The target is the iron-sulfur cluster insertion protein ErpA from Alphaproteobacteria.

Target sequence: MEEIKGIRATKSAASKVVELMEAENSGEVMLRVSVAAGGCSGFEYSFALDDKETSQDIIFESNGIKLIIDEVSLDLLAGSEVDYVDDLAGASFRLKIPNATAACGCGISFSV

Starting minibinder: DPNVEVKLFMFPKNGGRRMIVLMAIDGEDVIRRAATVKSDRERDRFLELMYEEMKKLIPPDKARRAYDRMKAFAAAQ

Predicted starting complex, target first:
């Protein structure tokens, strides 16, 4: 039997999402996680606050917030955990990706 | 001249290979396609379908170069 693995958020990430949601005064929002084609690294993902769900999106709840991710991104990021880290290099959301999904040999990225 | 960025992923899944193609034009995602393939023939067919989609969205020479890069990577896996 095969189970669909999701994504989750640390308490730090969830707290930051709530803070941002309140600052935006935006109503219901979710943290969107997606893999993008762009960027200078081979494997790139992005975070955004989003209130719109499409038929290709899947929603997971973690630590009191909703995470939204499209089916294609979930194929690559299943089992990942979103964290929010504030250190001397700066504050940002970061993603801890399982080694099997993040293995550098699984893809290429290029411009044409 | 548009900035066209392409990513291809291939990894084992459920007895086959999962293939994912992403393409963005000037930072806007325009292709997000995935398939599970179980043979070299199916792999090549998926890439041919991606090539046909790309030709609808970017100049033929750019589509050809992207296709060639993806085929070379996929064949090496």

All structures and binding effects here are predicted by computation, not measured in a laboratory.

## Round 1: K7H and F9M

After K7H and F9M, the binder is predicted to hold the target more loosely than the baseline, which is the starting design. On the binder's first strand, His7 keeps the hydrogen bond to target Ser109 but trades Ala36 for Gly42 and Phe43. Met9 keeps target Phe43 and reaches Cys106, but loses Val35 and Leu76. Losing the ring's hydrophobic packing may be the cost, though neither mutation is tested alone. Both are dropped.

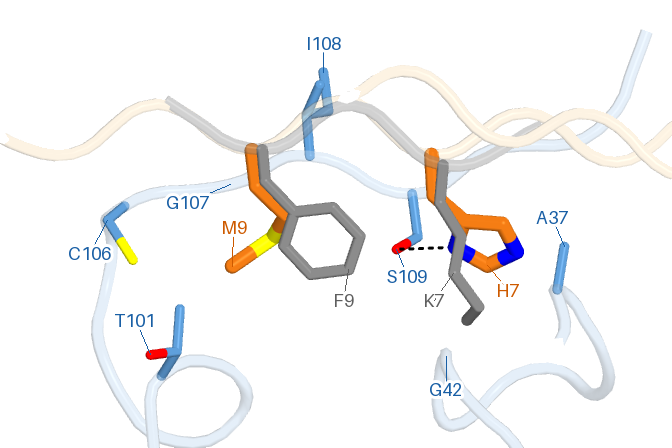
K7H and F9M near target Ala37, Gly42, Cys106 and Ser109, with old side chains gray, new ones orange and target residues blue. Throughout, dashed lines are the polar contacts of just the one model drawn; the text counts only contacts that most of the models share.

## Round 2: M10D and K62N

Carrying M10D and K62N, the binder is predicted to be about as strong as the baseline. Asp10 keeps the backbone hydrogen bond to target Cys106, which needs no particular side chain. Asn62, on the second helix, still touches target Val112 but loses lysine's hydrogen bond to it, suggesting that bond is dispensable. Neither is kept.

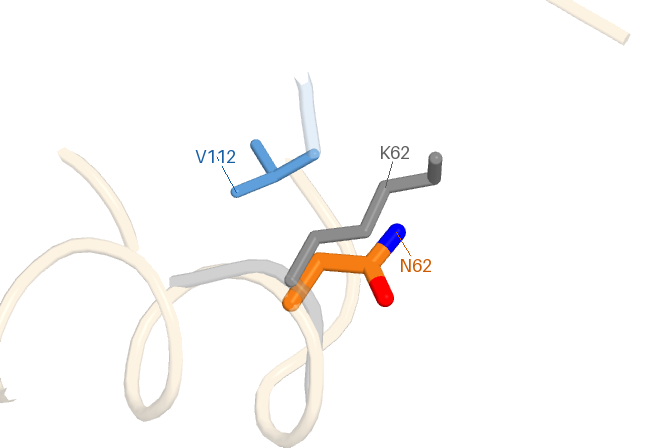
K62N beside target Val112.

## Round 3: R33Q

As a variant of the baseline, R33Q is an equally effective binder in the model. Neither arginine nor glutamine at this third-strand position makes lasting contact with the target. Arg33 stays.

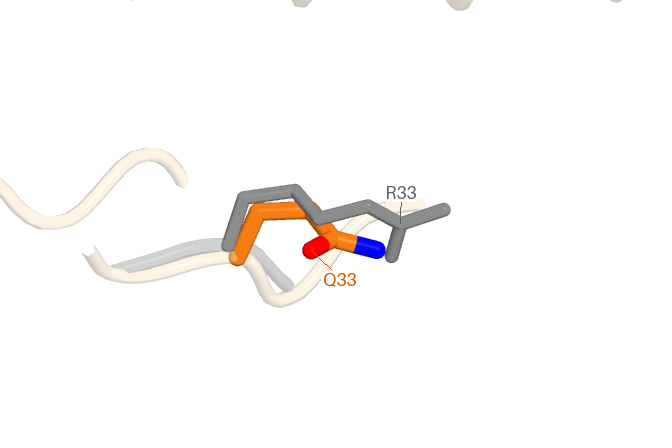
R33Q, with no target residue close enough to draw.

## Round 4: D29S

The computed change in binding for D29S is an increase. On the third strand, Asp29 only grazes target Val35 and Ala37, whereas Ser29 rests against Ala36. Binder Leu8 and Arg32 gain packing on target Ile108 and Val35, respectively, although Glu5 and Lys7 lose hydrogen bonds. A small, neutral side chain probably suits this nonpolar stretch better than a carboxylate. D29S enters the baseline.

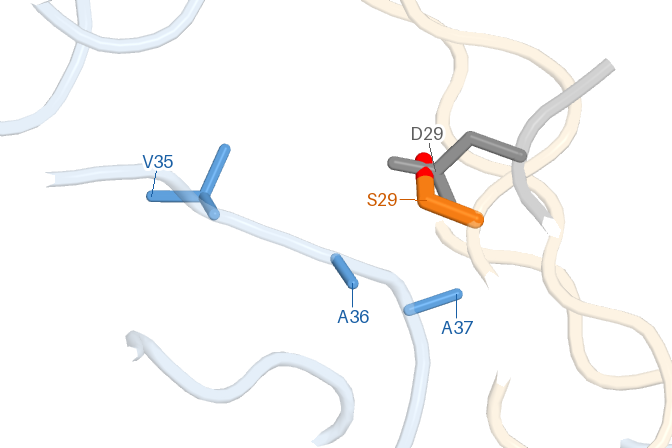
D29S beside target Val35, Ala36 and Ala37.

## Round 5: I20H

In our computational screen, I20H is predicted to weaken binding sharply. Ile20, on the second strand, lies against target Asp75 and Leu76. The histidine variant cannot be placed reliably, so its contacts are unknown, but a polar ring may be a poor partner for Leu76. Ile20 stays.

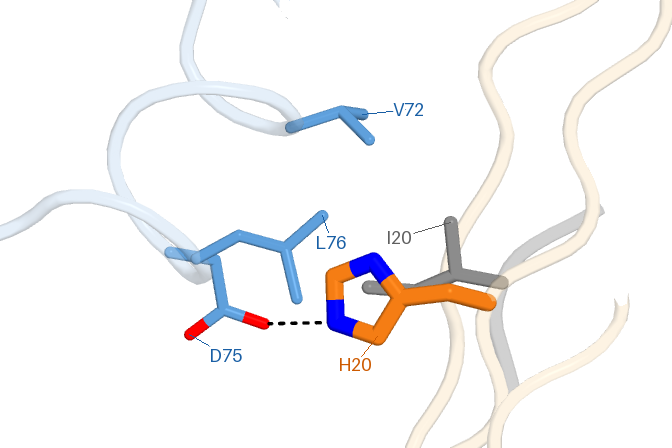
I20H near target Val72, Asp75 and Leu76.

## Round 6: I20L

The I20L variant is expected to bind far less tightly than the baseline. Leu20 keeps target Leu76 and exchanges Asp75 for Val72, while binder Arg32 loses packing on target Val35 and Asp70. Scattered gains elsewhere apparently do not compensate. Since both histidine and leucine fare badly, the site seems to need isoleucine's beta-branched shape, which also suits a strand. The mutation is dropped.

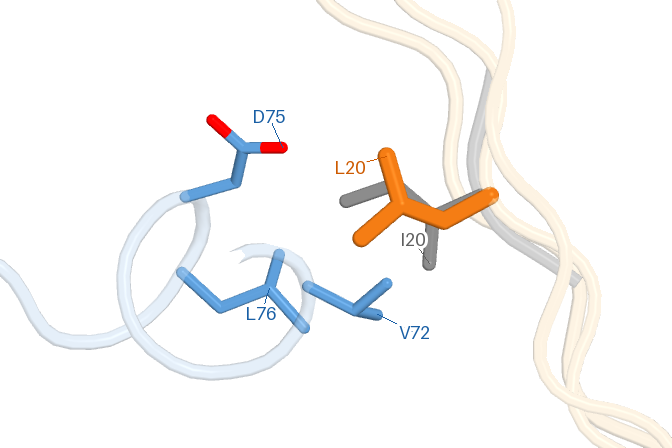
I20L near target Val72, Asp75 and Leu76.

## Round 7: R32K

After R32K, the modelled binder grips the target more tightly than the baseline does. On the third strand, Lys32 preserves arginine's salt bridge with target Asp70, its hydrogen bond to the Val35 backbone and its packing on Val72, giving up only packing on Val35. Binder Lys7 gains a hydrogen bond to the backbone of target Ser41. The slimmer cation may fit more easily, though the contacts barely explain the gain. R32K is carried forward.

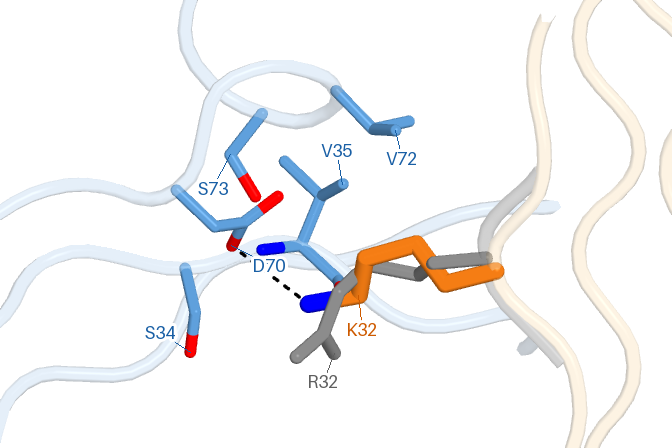
R32K among target Val35, Asp70, Val72 and Ser73.

## Round 8: E5K

Carrying E5K, the binder is expected to perform much like the baseline. Glu5, on the first strand, only skims the target, while Lys5 forms a hydrogen bond to target Ser111. That bond probably adds little at the interface's edge, where water competes for it. Glu5 stays.

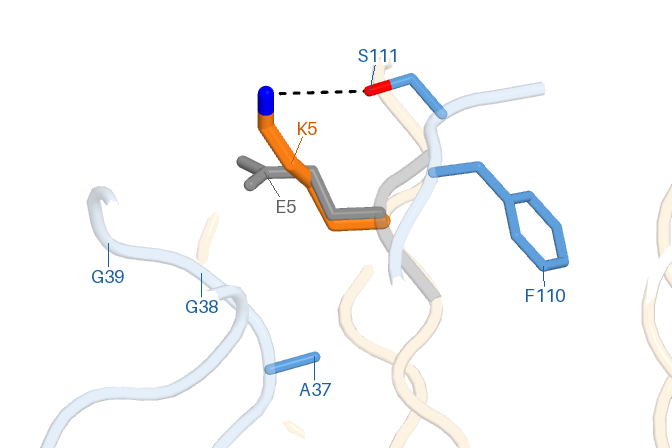
E5K near target Gly38, Gly39 and Ser111.

## Round 9: F73L

As a variant of the baseline, F73L is predicted to be a much weaker binder. From the second helix, Phe73 covers target Gly107 and Ile108. Leu73 shifts to Ile108 and Phe110, and binder Leu8 loses its packing on target Ile108. A flat ring can lie close over glycine, which a branched side chain probably cannot match. Phe73 stays.

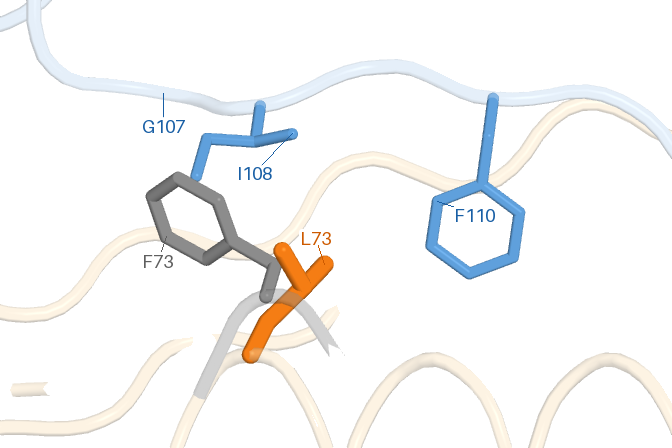
F73L beside target Gly107, Ile108 and Phe110.

## Round 10: S29T

For S29T, the computed result is a large decrease in binding. Ser29 now contacts target Ala36 only lightly, whereas Thr29 sits against it and hydrogen-bonds to the Ala37 backbone. However, binder Leu22 loses target Ala36, and binder Lys7 changes partners. The added methyl may crowd the site, though the contacts do not account for so large a loss. Ser29 stays.

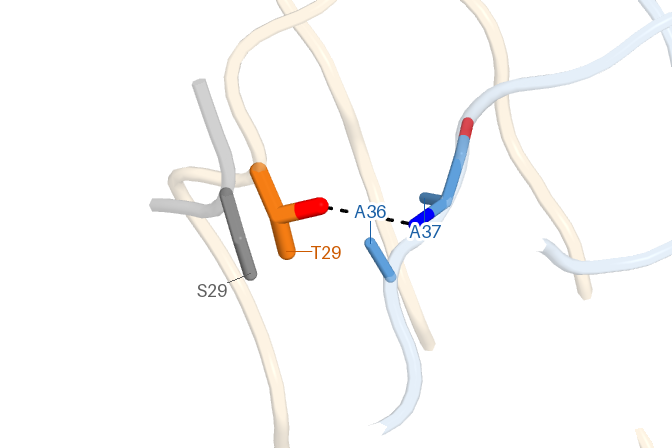
S29T beside target Ala36 and Ala37.

## Round 11: L8F and L22V

Our screen predicts that L8F with L22V greatly weakens binding. Phe8 keeps the backbone hydrogen bond to target Ile108 but loses leucine's packing there. On the second strand, Leu22 spans target Val35, Ala36 and Ala37, while the shorter Val22 reaches only Ala37. Either loss of hydrophobic contact could be responsible. Both mutations are dropped.

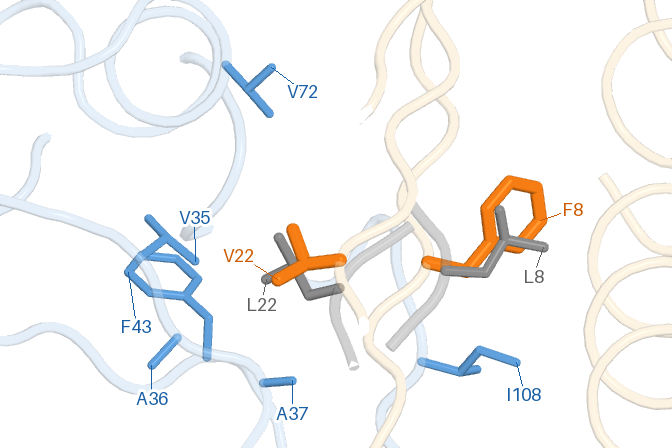
L8F and L22V near target Val35, Ala36, Ala37 and Ile108.

## Round 12: K7S and A24S

The variant with K7S and A24S should, by prediction, bind more tightly than the baseline. Lys7 hydrogen-bonds to the backbone of target Ser41, whereas Ser7 bonds to that of Gly42 and gives up contact with Ser109. On the second strand, Ser24 keeps alanine's packing on target Ala37 and adds a hydrogen bond to its backbone. Short hydroxyl side chains seem well suited to this exposed backbone, though the credit cannot be divided. Both join the baseline.

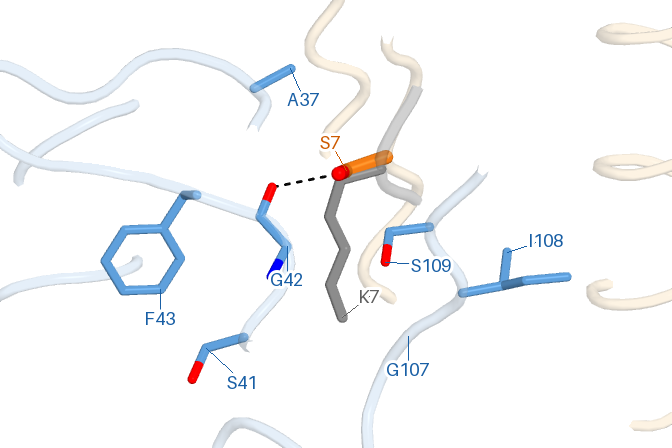
K7S near target Ala37, Ser41, Gly42 and Ser109.

## Round 13: D1G

After D1G, the binder is predicted to hold on about as tightly as the baseline. Neither residue at the binder's N-terminus engages the target steadily, so the lost charge probably matters little. Asp1 stays.

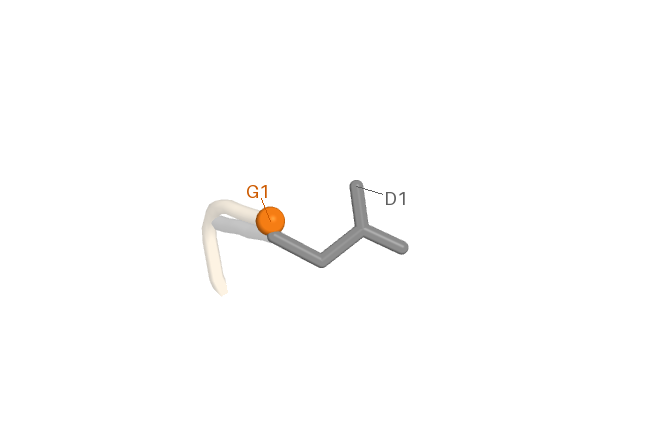
D1G, with no target residue within drawing range.

## Round 14: F11M

Carrying F11M, the binder is comparable to the baseline in computed strength. On the first strand, Phe11 rests on target Cys106, while Met11 merely brushes Asp75 and Leu76. This ring appears to contribute little, and the mutation is not adopted.

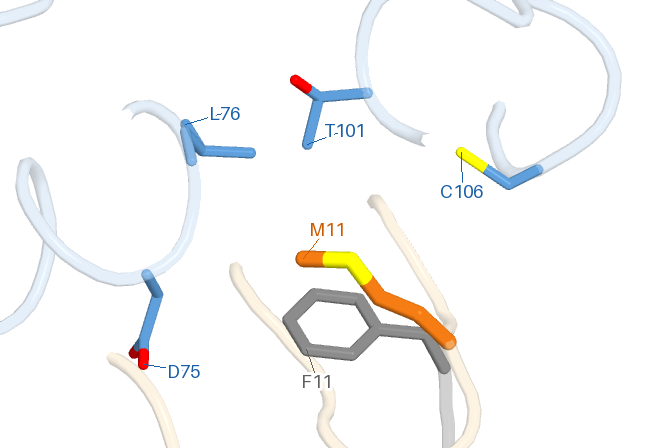
F11M near target Asp75, Leu76 and Cys106.

## Round 15: N3H and K13R

As a variant of the baseline, N3H with K13R is predicted to bind equally well. In the N-terminal loop, His3 grazes target Ser111 just as Asn3 does. On the first strand, Arg13 reproduces lysine's salt bridge with target Asp75, so either cation seems to serve. Neither mutation is kept.

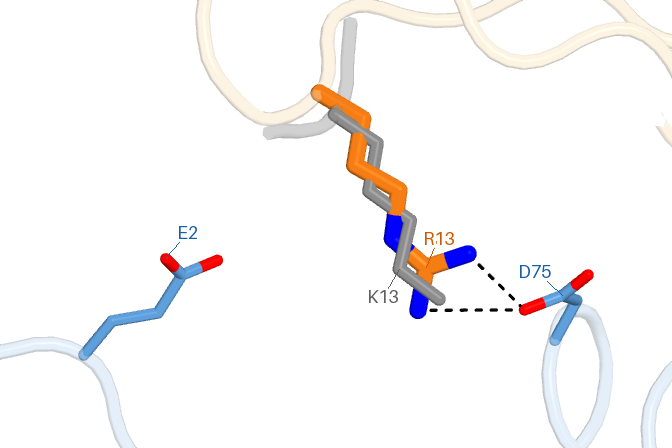
K13R near target Glu2 and Asp75.

## Round 16: V6F and L8S

The computed effect of V6F with L8S is a steep drop in binding. Both first-strand positions keep their backbone hydrogen bonds, to target Phe110 and Ile108 respectively, and Phe6 adds packing on Val112. The contacts do not explain the drop. Serine may weaken the binder's hydrophobic core, or phenylalanine may crowd it. Both are dropped.

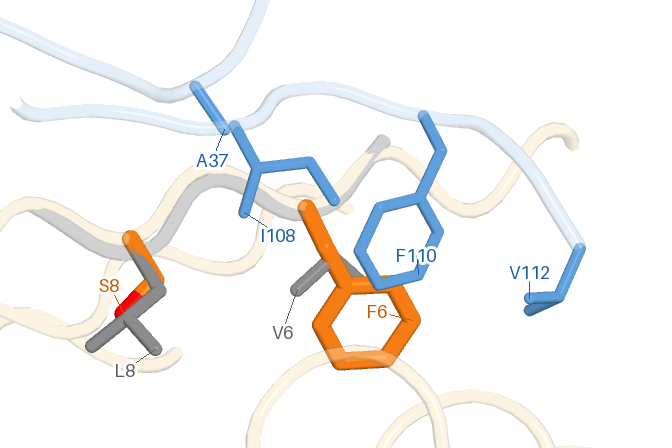
V6F and L8S near target Ile108, Phe110 and Val112.

## Round 17: E48A

In the screen, E48A is predicted to leave binding essentially unchanged. This position on the first helix has no persistent target contact with either side chain. Glu48 stays.

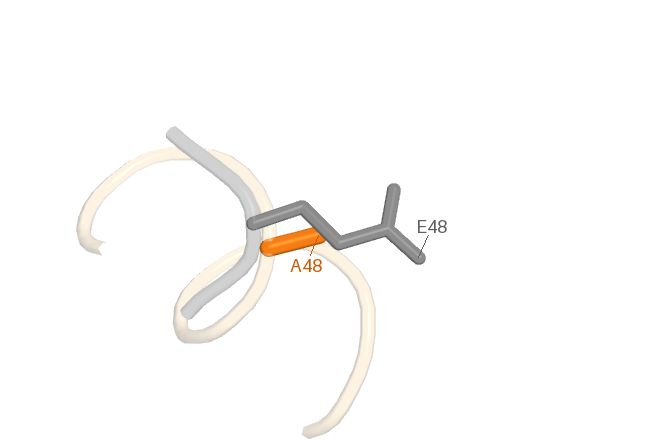
E48A, with no target residue near enough to show.

## Round 18: K13R and E48A

The variant with K13R and E48A is expected to bind about as well as the baseline. Arg13 again maintains the salt bridge with target Asp75, and Ala48 remains out of contact. Neither is adopted.

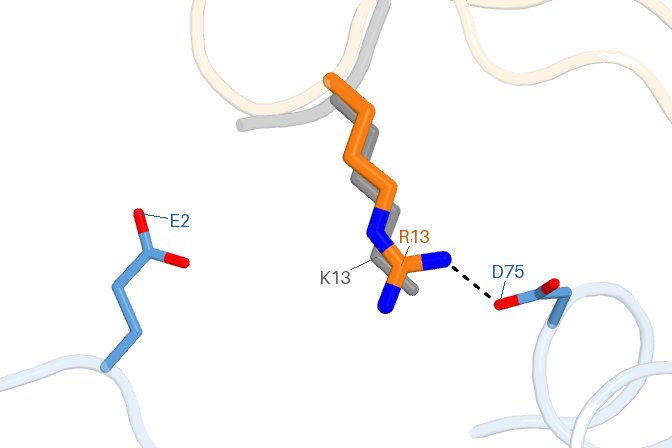
K13R with target Glu2 and Asp75.

## The final design

The best design is the round 12 baseline, carrying K7S, A24S, D29S and R32K. It is predicted to bind far more strongly than the starting design, with a confidently modelled interface.

Final sequence: DPNVEVSLFMFPKNGGRRMIVLMSIDGESVIKRAATVKSDRERDRFLELMYEEMKKLIPPDKARRAYDRMKAFAAAQ

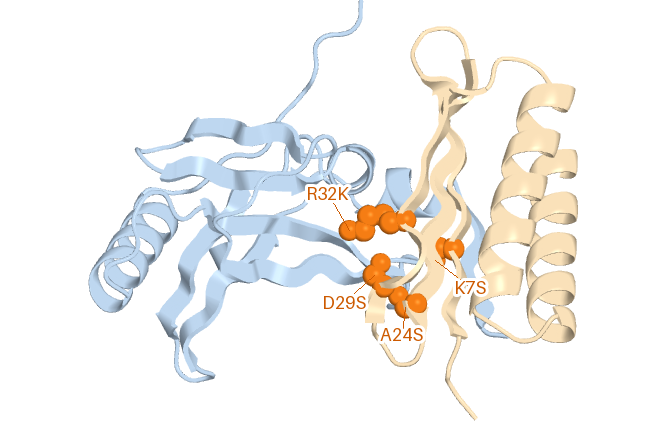
The final complex, with the target pale blue, the binder pale orange and side chains that differ from the start as orange spheres.

## What this target wants

The predictions favor a binder strand that pairs with the target's C-terminal strand, joining binder Val4, Val6, Leu8 and Met10 to target Val112, Phe110, Ile108 and Cys106 through backbone hydrogen bonds. Hydrophobic side chains surround this pairing. Binder Phe73 covers target Gly107 and Ile108, Phe9 meets Phe43 and Leu76, Ile20 meets Leu76, and Leu22 meets Val35 and Ala37. The binder's second helix also shields target Phe110.

Beside the target's small residues Ala36, Ala37 and Gly42, the models favor serine at binder position 29 and, as a pair, at 7 and 24. They favor cations facing the target's aspartates: lysine over arginine at 32 for Asp70, and either at 13, alongside binder Arg18, for Asp75.

The predictions argue against histidine or leucine at 20, leucine at 73 and threonine at 29, and against the pairs K7H with F9M, L8F with L22V, and V6F with L8S. Even conservative swaps can be costly at these closely fitted sites, while changes at peripheral or noncontacting positions such as 1, 3, 5, 33 and 48 bring no predicted benefit.